Redesigning an antibody Fv against a helix-turn-helix protein, variant by variant

Our target is a helix-turn-helix protein from Sphingobacteriaceae.

Target sequence: MAKKEKKEPIYRIGAILAEQGVKKEVFAGLVGVNSGTVSEWINHKGYPEASRLPKIAEVLNVNRQLLLIETKPKEGKSPAQIKTEEKETR

Starting antibody Fv, with VH and VL each numbered sequentially from its first residue: VH: QVQLVQSGSELKKPGASVRISCKASGYNFTRFPTNWVRQAPGQGLEWMGWIAAFIGETTYAQAFTGRFVFSLDTSVNTAYLQINSLEAGDTAVYYCARDPRFGTTYFAYWGQGTLVTVSS VL: QSALTQPPSASGSPGQSVTISCTGTSSDIGGYDYVSWYQQHPGSAPKLIIYEVSKRASGVPDRFSGSKSGNTASLTVSGLQAEDEADYYCSSFTEGAGYVFGGGTKLTVL

Computed backbone of the complex, before any changes:
Amino acid sequence: MAKKEKKEPIYRIGAILAEQGVKKEVFAGLVGVNSGTVSEWINHKGYPEASRLPKIAEVLNVNRQLLLIETKPKEGKSPAQIKTEEKETR
Amino acid sequence: QVQLVQSGSELKKPGASVRISCKASGYNFTRFPTNWVRQAPGQGLEWMGWIAAFIGETTYAQAFTGRFVFSLDTSVNTAYLQINSLEAGDTAVYYCARDPRFGTTYFAYWGQGTLVTVSS
Amino acid sequence: QSALTQPPSASGSPGQSVTISCTGTSSDIGGYDYVSWYQQHPGSAPKLIIYEVSKRASGVPDRFSGSKSGNTASLTVSGLQAEDEADYYCSSFTEGAGYVFGGGTKLTVL
């Protein structure tokens, strides 16, 4: 069996389960996946399909954005803003 | 003051149907699955499955995937168990039950039970 | 037939201790800490007494305790009293099978 590679942490599903005291196997049943799949999400070895996010958020009773690990944007302008300003000055 | 109050006992003939109600109070009914548990006379407890209003999902234990139907009426905070094509082996007390806190693996709150007797 | 095996009966005299076993597999009791115990007096609904292997439900006296080792969970009732005469059911949550119960143990207080 091939070893699953750790992926960049994107979703905080595991943290929410721990905060709420929801057992992994109960959550798996409510979402309609096996607990091995939930373990992969918790351990950042797999991501839920985007189409599952509404159900996951409803099961956990959180706004969908709370499923994401919060990050800060880099300071300064986005690349798109820079390109727009460069076009206008040229 | 979580309460689960079930409908009264039923006496039915084989081939008939029955619908048992479980009226919930003292909590947000739509946020907790309602579980059904059967106990045949002199026998142990059997988990039948659960229904969850907040996700519109129903799960039946394998032995109960046929003639047993769970449903809800959220306007009156009531869960229902319907048993179709009753057989003598369906004679049992049927309980509704709820976990004490969402996402746990045990039942702290139980209805009083509904005896269904199936006799020719 | 139950997924978890309990002795059909157990007995003890007032003041003694009795232990009721509940044997499953590595897929339930052995693999998870989801064992619960329920007490049921005749004509009444089951009452939760132990959850998550060893935690007592609210209002349950200290003489009730739970443990597990390998695939076997145990409920110990010490200082037996007449009101402890009841049926006792273990349960576990398992992936794929949901909630499963033991067959029950009738505890008699002699």

Every structure here is modelled, and every verdict on binding is a computed one, taken from how a structure prediction model scored the interface; nothing was measured.

The first variant paired VH G56S, in CDR-H2, with VL G98M, in CDR-L3. Neither glycine had a lasting contact with the target. The predicted effect was strongly positive, so both substitutions were carried forward. Yet S56 and M98 made no lasting target contact either. Nearby, VL A97 now rested against target G29, while VH R31 lost its hydrogen bond to the backbone of target E58. These contacts don't explain so large a gain, and the two substitutions were never separated.

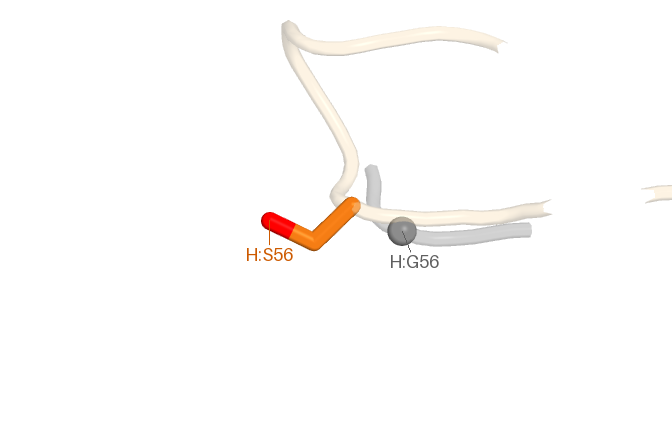
VH G56S, with the old side chain in gray and the new one in orange; no target residue is close enough to be drawn in blue. Each close-up shows one of several predicted models, with close polar atoms joined by dashes; the text follows the consensus of the predictions, so the two can differ.

The next variant made two substitutions in CDR-H1, N28T and P33I, both in VH. Neither N28 nor P33 had been in lasting contact with the target. This variant ranked better than the running best, and it took over that place. T28 still touched nothing, but I33 now sat against target L30, a helix residue. VH R31 also gained a hydrogen bond to target Q20. A likely reason is that isoleucine offers L30 a greasy partner, though N28T came along with it.

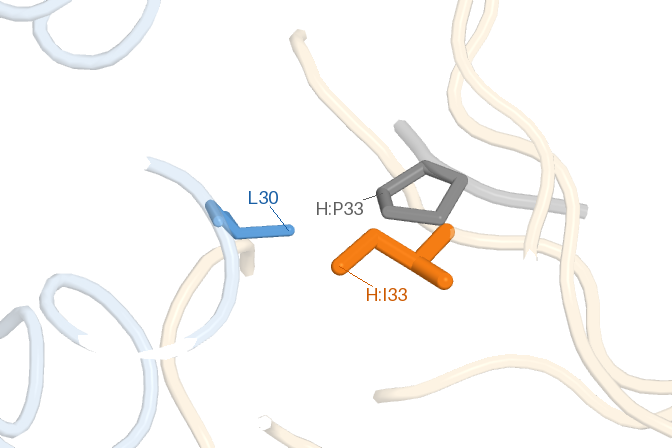
VH P33I beside target residue L30.

Then came VH I33K with VL Y32R. I33 had been resting on target L30, and Y32, in CDR-L1, lay against target E25. The pair was predicted to weaken binding greatly, so the running best stood. The model could not place either new side chain reliably. For I33K, the likely problem is a charged lysine where L30 had a hydrophobic neighbor. Arginine might have been expected to suit the acidic E25, and nothing here shows why it didn't help.

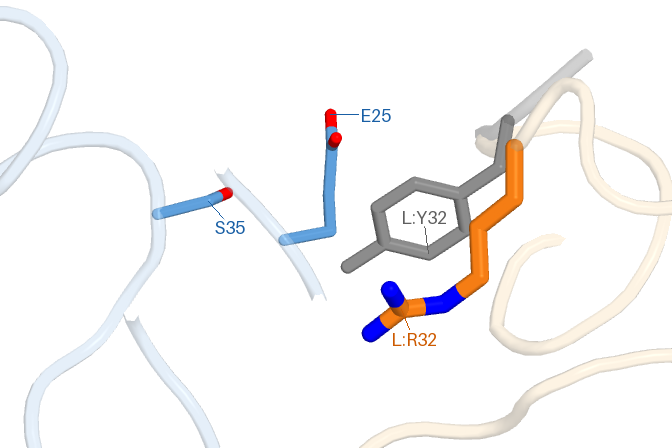
VL Y32R with target residues E25 and S35.

The following variant stayed in CDR-L3 of VL: E95N and G96P. E95 had hydrogen bonds to both the side chain and the backbone of target S35, and it lay against target N34. G96 only came near target G29. Together they ranked far worse and were dropped. N95 and P96 kept no lasting contact with the target. Asparagine is shorter than glutamate and carries no charge, which may be why the S35 bonds were lost, but proline's stiffness could have contributed.

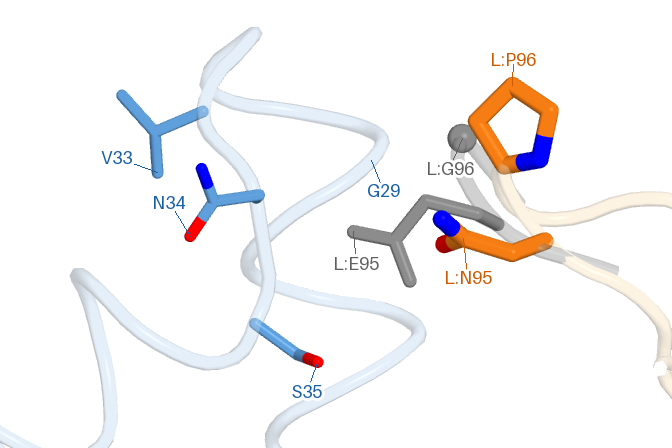
VL E95N and G96P with target residues G29, V33, N34 and S35.

Next, two VH substitutions: I55L in CDR-H2 and F102R in CDR-H3. I55 was in contact with target L30, E58 and V59, while F102 rested on target V22 and L30. This variant was expected to hurt binding badly, and the running best was kept. R102 did find partners, with hydrogen bonds to the backbone of target V59 and L60, but it left V22 and L30. L55 still touched L30 and V59. The likely cost is a charged group replacing an aromatic ring on a greasy patch.

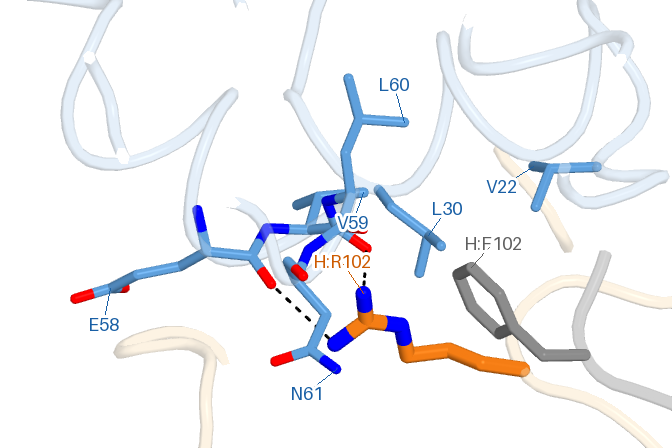
VH F102R with target residues V22, L30, E58, V59, L60 and N61.

VH G103Y was then combined with VL E95Q. G103, in CDR-H3, shared a backbone-to-backbone hydrogen bond with target K23, and E95 held S35 and touched N34 as before. The predicted effect was strongly negative, and neither substitution was kept. Y103 reached target V26 and L30, but the backbone bond to K23 was gone, and Q95 made no lasting contact. Tyrosine's bulk probably didn't fit where glycine had let the two backbones meet. Q95's share of the loss can't be separated out.

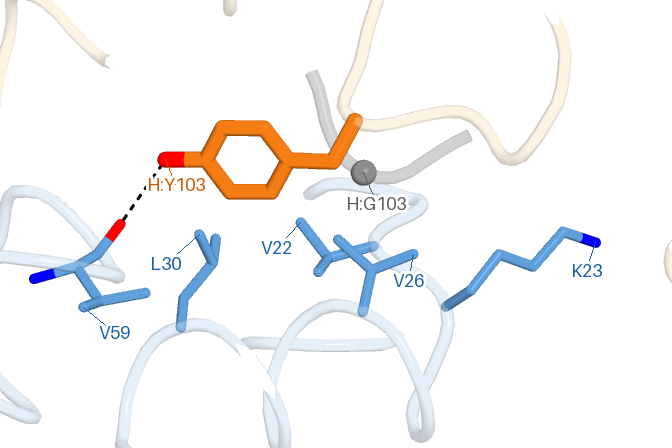
VH G103Y with target residues V22, K23, V26, L30 and V59.

Another variant took VH F32L, in CDR-H1, and VL T94V, in CDR-L3. Neither F32 nor T94 had a lasting target contact. It ranked better, and both substitutions joined the running best. L32 and V94 touched nothing on the target themselves. The one new contact came from the neighboring VH R31, whose side chain gained a hydrogen bond to the backbone of target L60. That may be part of the gain, but the contacts don't show which substitution brought it about.

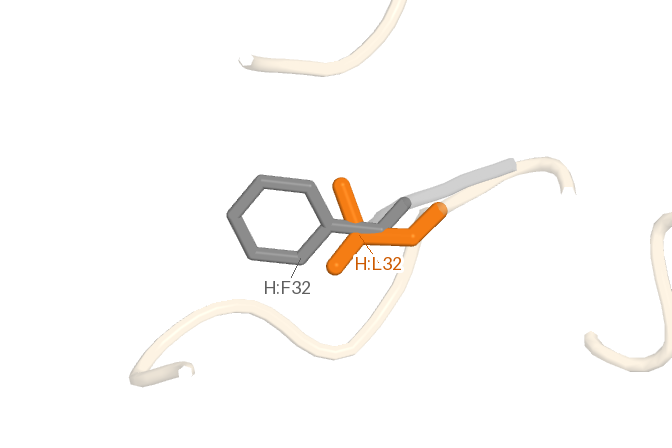
VH F32L; no target residue is close enough to be drawn.

With those in place, the next variant joined VH T104I, in CDR-H3, to VL E95D. T104 only came near target V26. E95 still had its two hydrogen bonds to target S35 and lay against S35 and N34. The variant was predicted to weaken binding greatly, and the running best stayed. Neither new side chain could be placed with confidence. Aspartate keeps the negative charge but is shorter, so it may not reach S35; T104I clouds that reading.

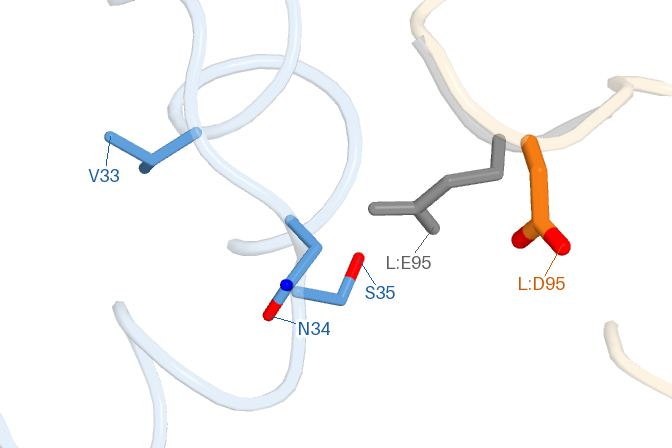
VL E95D with target residues V33, N34 and S35.

VH I55L returned, this time with VH G103D. I55 touched target L30, E58 and V59, and G103 had its backbone bond to K23. This variant ranked worse, a plain loss rather than a large one, and was set aside. L55 kept all three neighbors. D103 swapped the backbone pairing for a side-chain hydrogen bond to the backbone of K23 and also touched target V22 and V26. Meanwhile, VH R31 lost its bonds to Q20 and to the backbone of L60, which probably counted against the variant.

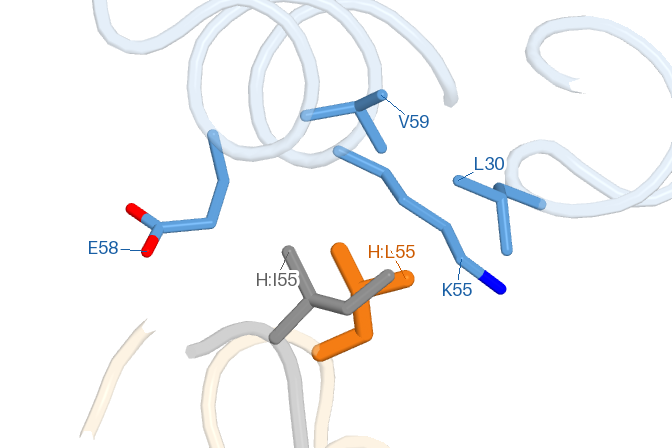
VH I55L with target residues L30, K55, E58 and V59.

Two VH arginines were changed next, R31F and R101K. R31 had hydrogen bonds to target Q20 and to the backbone of V59 and L60, and it rested on N61. R101, in CDR-H3, had a hydrogen bond to the backbone of target G21. The pair was expected to hurt binding, and the running best held. F31 still lay against N61 but made none of the hydrogen bonds, as expected of a side chain with no polar group. K101 kept the positive charge, yet only came near Q20 and G21.

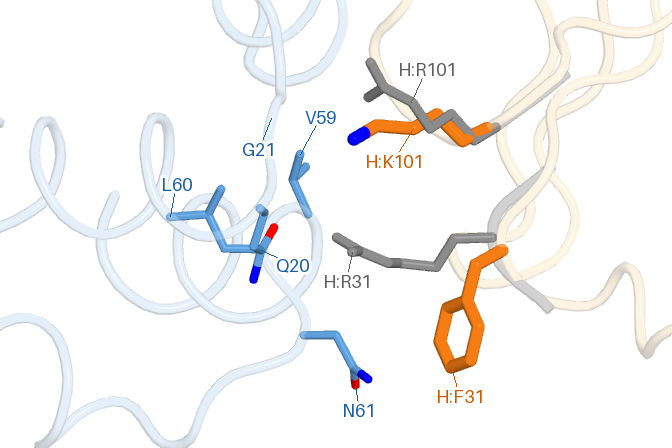
VH R31F and R101K with target residues Q20, G21, V59, L60 and N61.

A further variant placed VH G103R alongside VL G96N. G103 was still paired backbone to backbone with target K23, and G96 came only loosely near target G29. The predicted effect was strongly negative, and both were discarded. Neither new side chain settled into a reliable position. A large, positively charged arginine beside the positively charged K23 is a likely source of trouble, though G96N may have added to it.

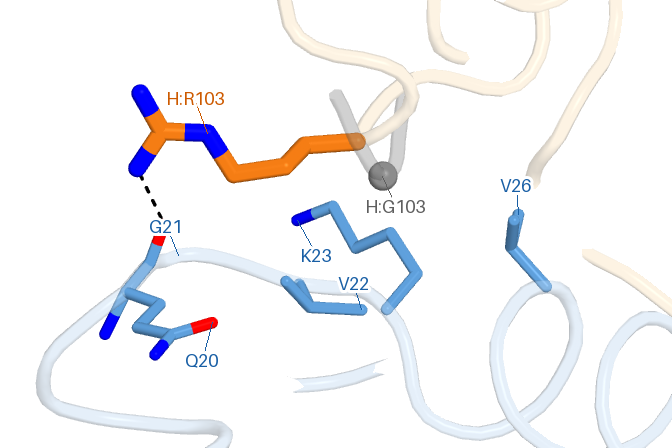
VH G103R with target residues Q20, G21, V22, K23 and V26.

VH I55L was also tried with VL E52H. I55 had the same three neighbors, and E52, in CDR-L2, formed a salt bridge with target K23. This variant ranked far worse, leaving the running best unchanged. L55 kept E58 and V59 but lost L30, and VH I33 came away from L30 too. H52 was left only near K23. Histidine has no negative charge to offer a lysine, so losing the salt bridge is a plausible part of the cost.

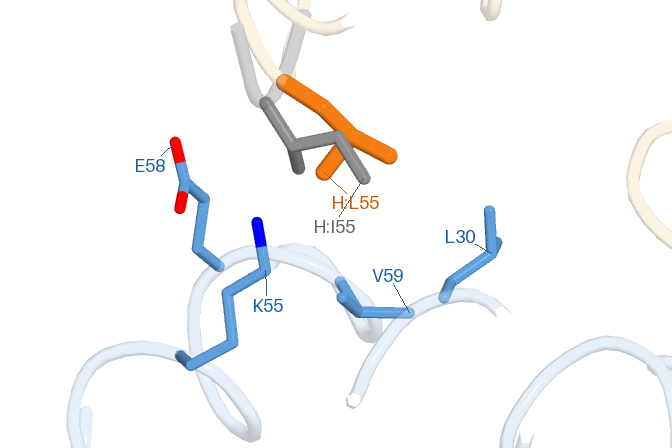
VH I55L with target residues L30, K55, E58 and V59.

Back in CDR-H3, the next variant carried VH R101Y and F102D. R101 had its hydrogen bond to the backbone of target G21, and F102 covered target V22, L30 and V59. It was predicted to weaken binding greatly, and neither was retained. Y101 stayed near Q20 and G21 without the bond, and D102 made no lasting contact. A small, negatively charged side chain is a poor match for three hydrophobic residues, which is the likeliest reason.

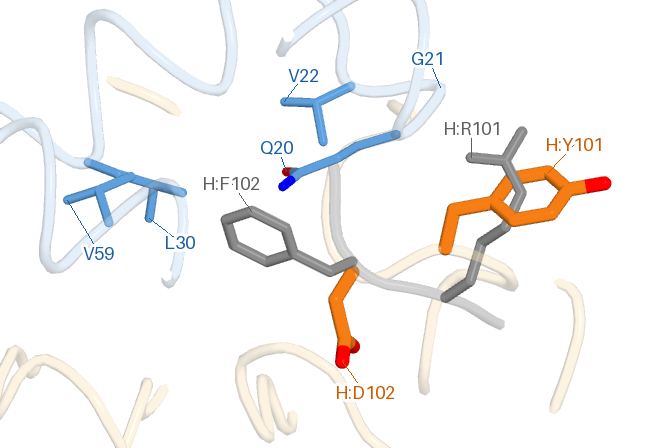
VH R101Y and F102D with target residues Q20, G21, V22, L30 and V59.

VH R31D was then paired with VH I55L. R31 was bonded to target Q20 and to the backbone of V59 and L60, and I55 had its usual three neighbors. The variant ranked far worse and was rejected. L55 kept those neighbors, and VH S56 even gained hydrogen bonds to E58. But D31 touched nothing, and VH E57 lost its salt bridge with target K55. Aspartate, shorter and of opposite charge, probably couldn't do the work of R31.

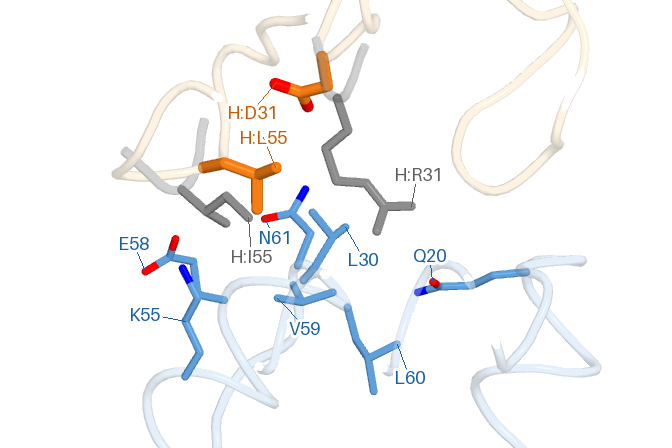
VH R31D and I55L with target residues Q20, L30, K55, E58, V59, L60 and N61.

The next pair was VH G103S and T104R. G103 had its backbone bond to K23, and T104 was only near V26. The predicted effect was strongly negative, so the running best remained. S103 made a side-chain hydrogen bond to the backbone of target G21 and touched V22, but the K23 pairing was lost, as were hydrogen bonds from VH R31 and R101. R104 reached no further than T104 had. Even a small side chain at 103 may disturb this loop, though T104R could share the blame.

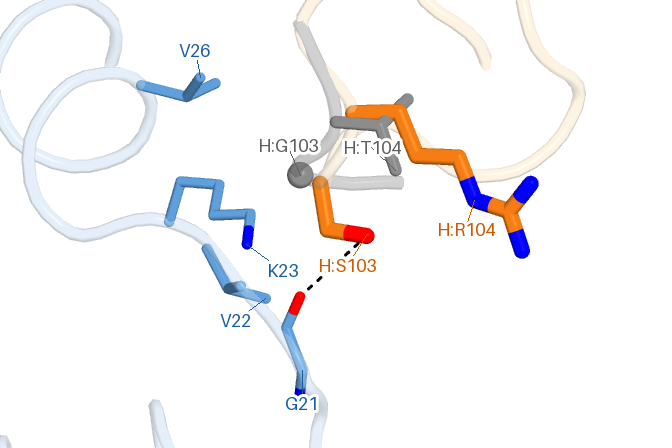
VH G103S and T104R with target residues G21, V22, K23 and V26.

One more variant combined VH R31L and F102G. R31 brought its hydrogen bonds to Q20, V59 and L60, and F102 its cover over V22, L30 and V59. Binding was predicted to be far weaker, and the running best was not replaced. The model gave no reliable position for either new residue. Leucine can't replace arginine's hydrogen bonds, and glycine has no side chain to cover the greasy patch; either loss may have mattered.

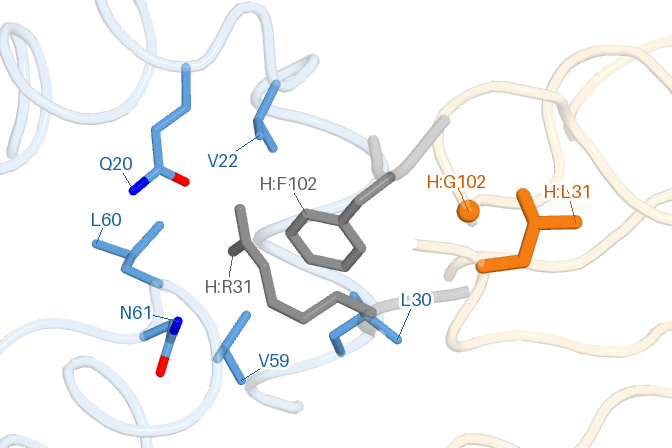
VH R31L and F102G, laid onto the earlier design's pose, with target residues Q20, V22, L30, V59, L60 and N61.

That was the last variant. The overall best is the running best set by F32L and T94V. It carries VH N28T, F32L, P33I and G56S with VL T94V and G98M, and it is predicted to bind far better than the starting design.

Best design: VH: QVQLVQSGSELKKPGASVRISCKASGYTFTRLITNWVRQAPGQGLEWMGWIAAFISETTYAQAFTGRFVFSLDTSVNTAYLQINSLEAGDTAVYYCARDPRFGTTYFAYWGQGTLVTVSS VL: QSALTQPPSASGSPGQSVTISCTGTSSDIGGYDYVSWYQQHPGSAPKLIIYEVSKRASGVPDRFSGSKSGNTASLTVSGLQAEDEADYYCSSFVEGAMYVFGGGTKLTVL

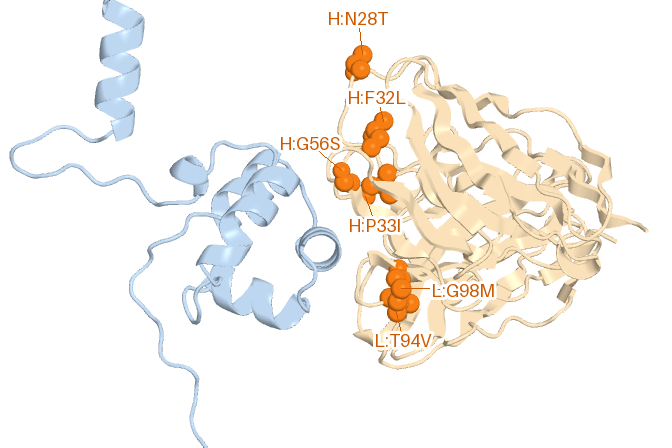
The whole final complex, with the target in pale blue, the binder in pale orange, and the side chains that differ from the start as orange spheres.

So what does this target want from a binder? The predictions favor a greasy center: VH F102 over target V22, L30 and V59, with VH I55 and I33 alongside. Arginine, aspartate and glycine at 102 all came with large predicted losses. Leucine at 55 often kept its contacts but never appeared in a winning variant, and never alone, so isoleucine is only the safer choice.

Around that center, the predictions favor long polar or charged side chains. VH R31 reaches Q20 and the backbone of V59 and L60, and phenylalanine, aspartate and leucine all fared worse there. VH R101 bonds to the backbone of G21, which neither lysine nor tyrosine managed. VL E95 suits S35, and asparagine, glutamine and aspartate all came with losses. VL E52 pairs with the positive charge of K23, as VH E57 does with that of K55.

VH 103 is best left as glycine, since tyrosine, aspartate, arginine and serine all ranked worse. Nearly all these substitutions were tested in pairs, so each lesson keeps some doubt. The gains came largely from positions that don't touch the target, P33I being the exception, and the contacts don't fully explain them. The predictions therefore favor keeping the contacts that work and looking for improvement just beside them.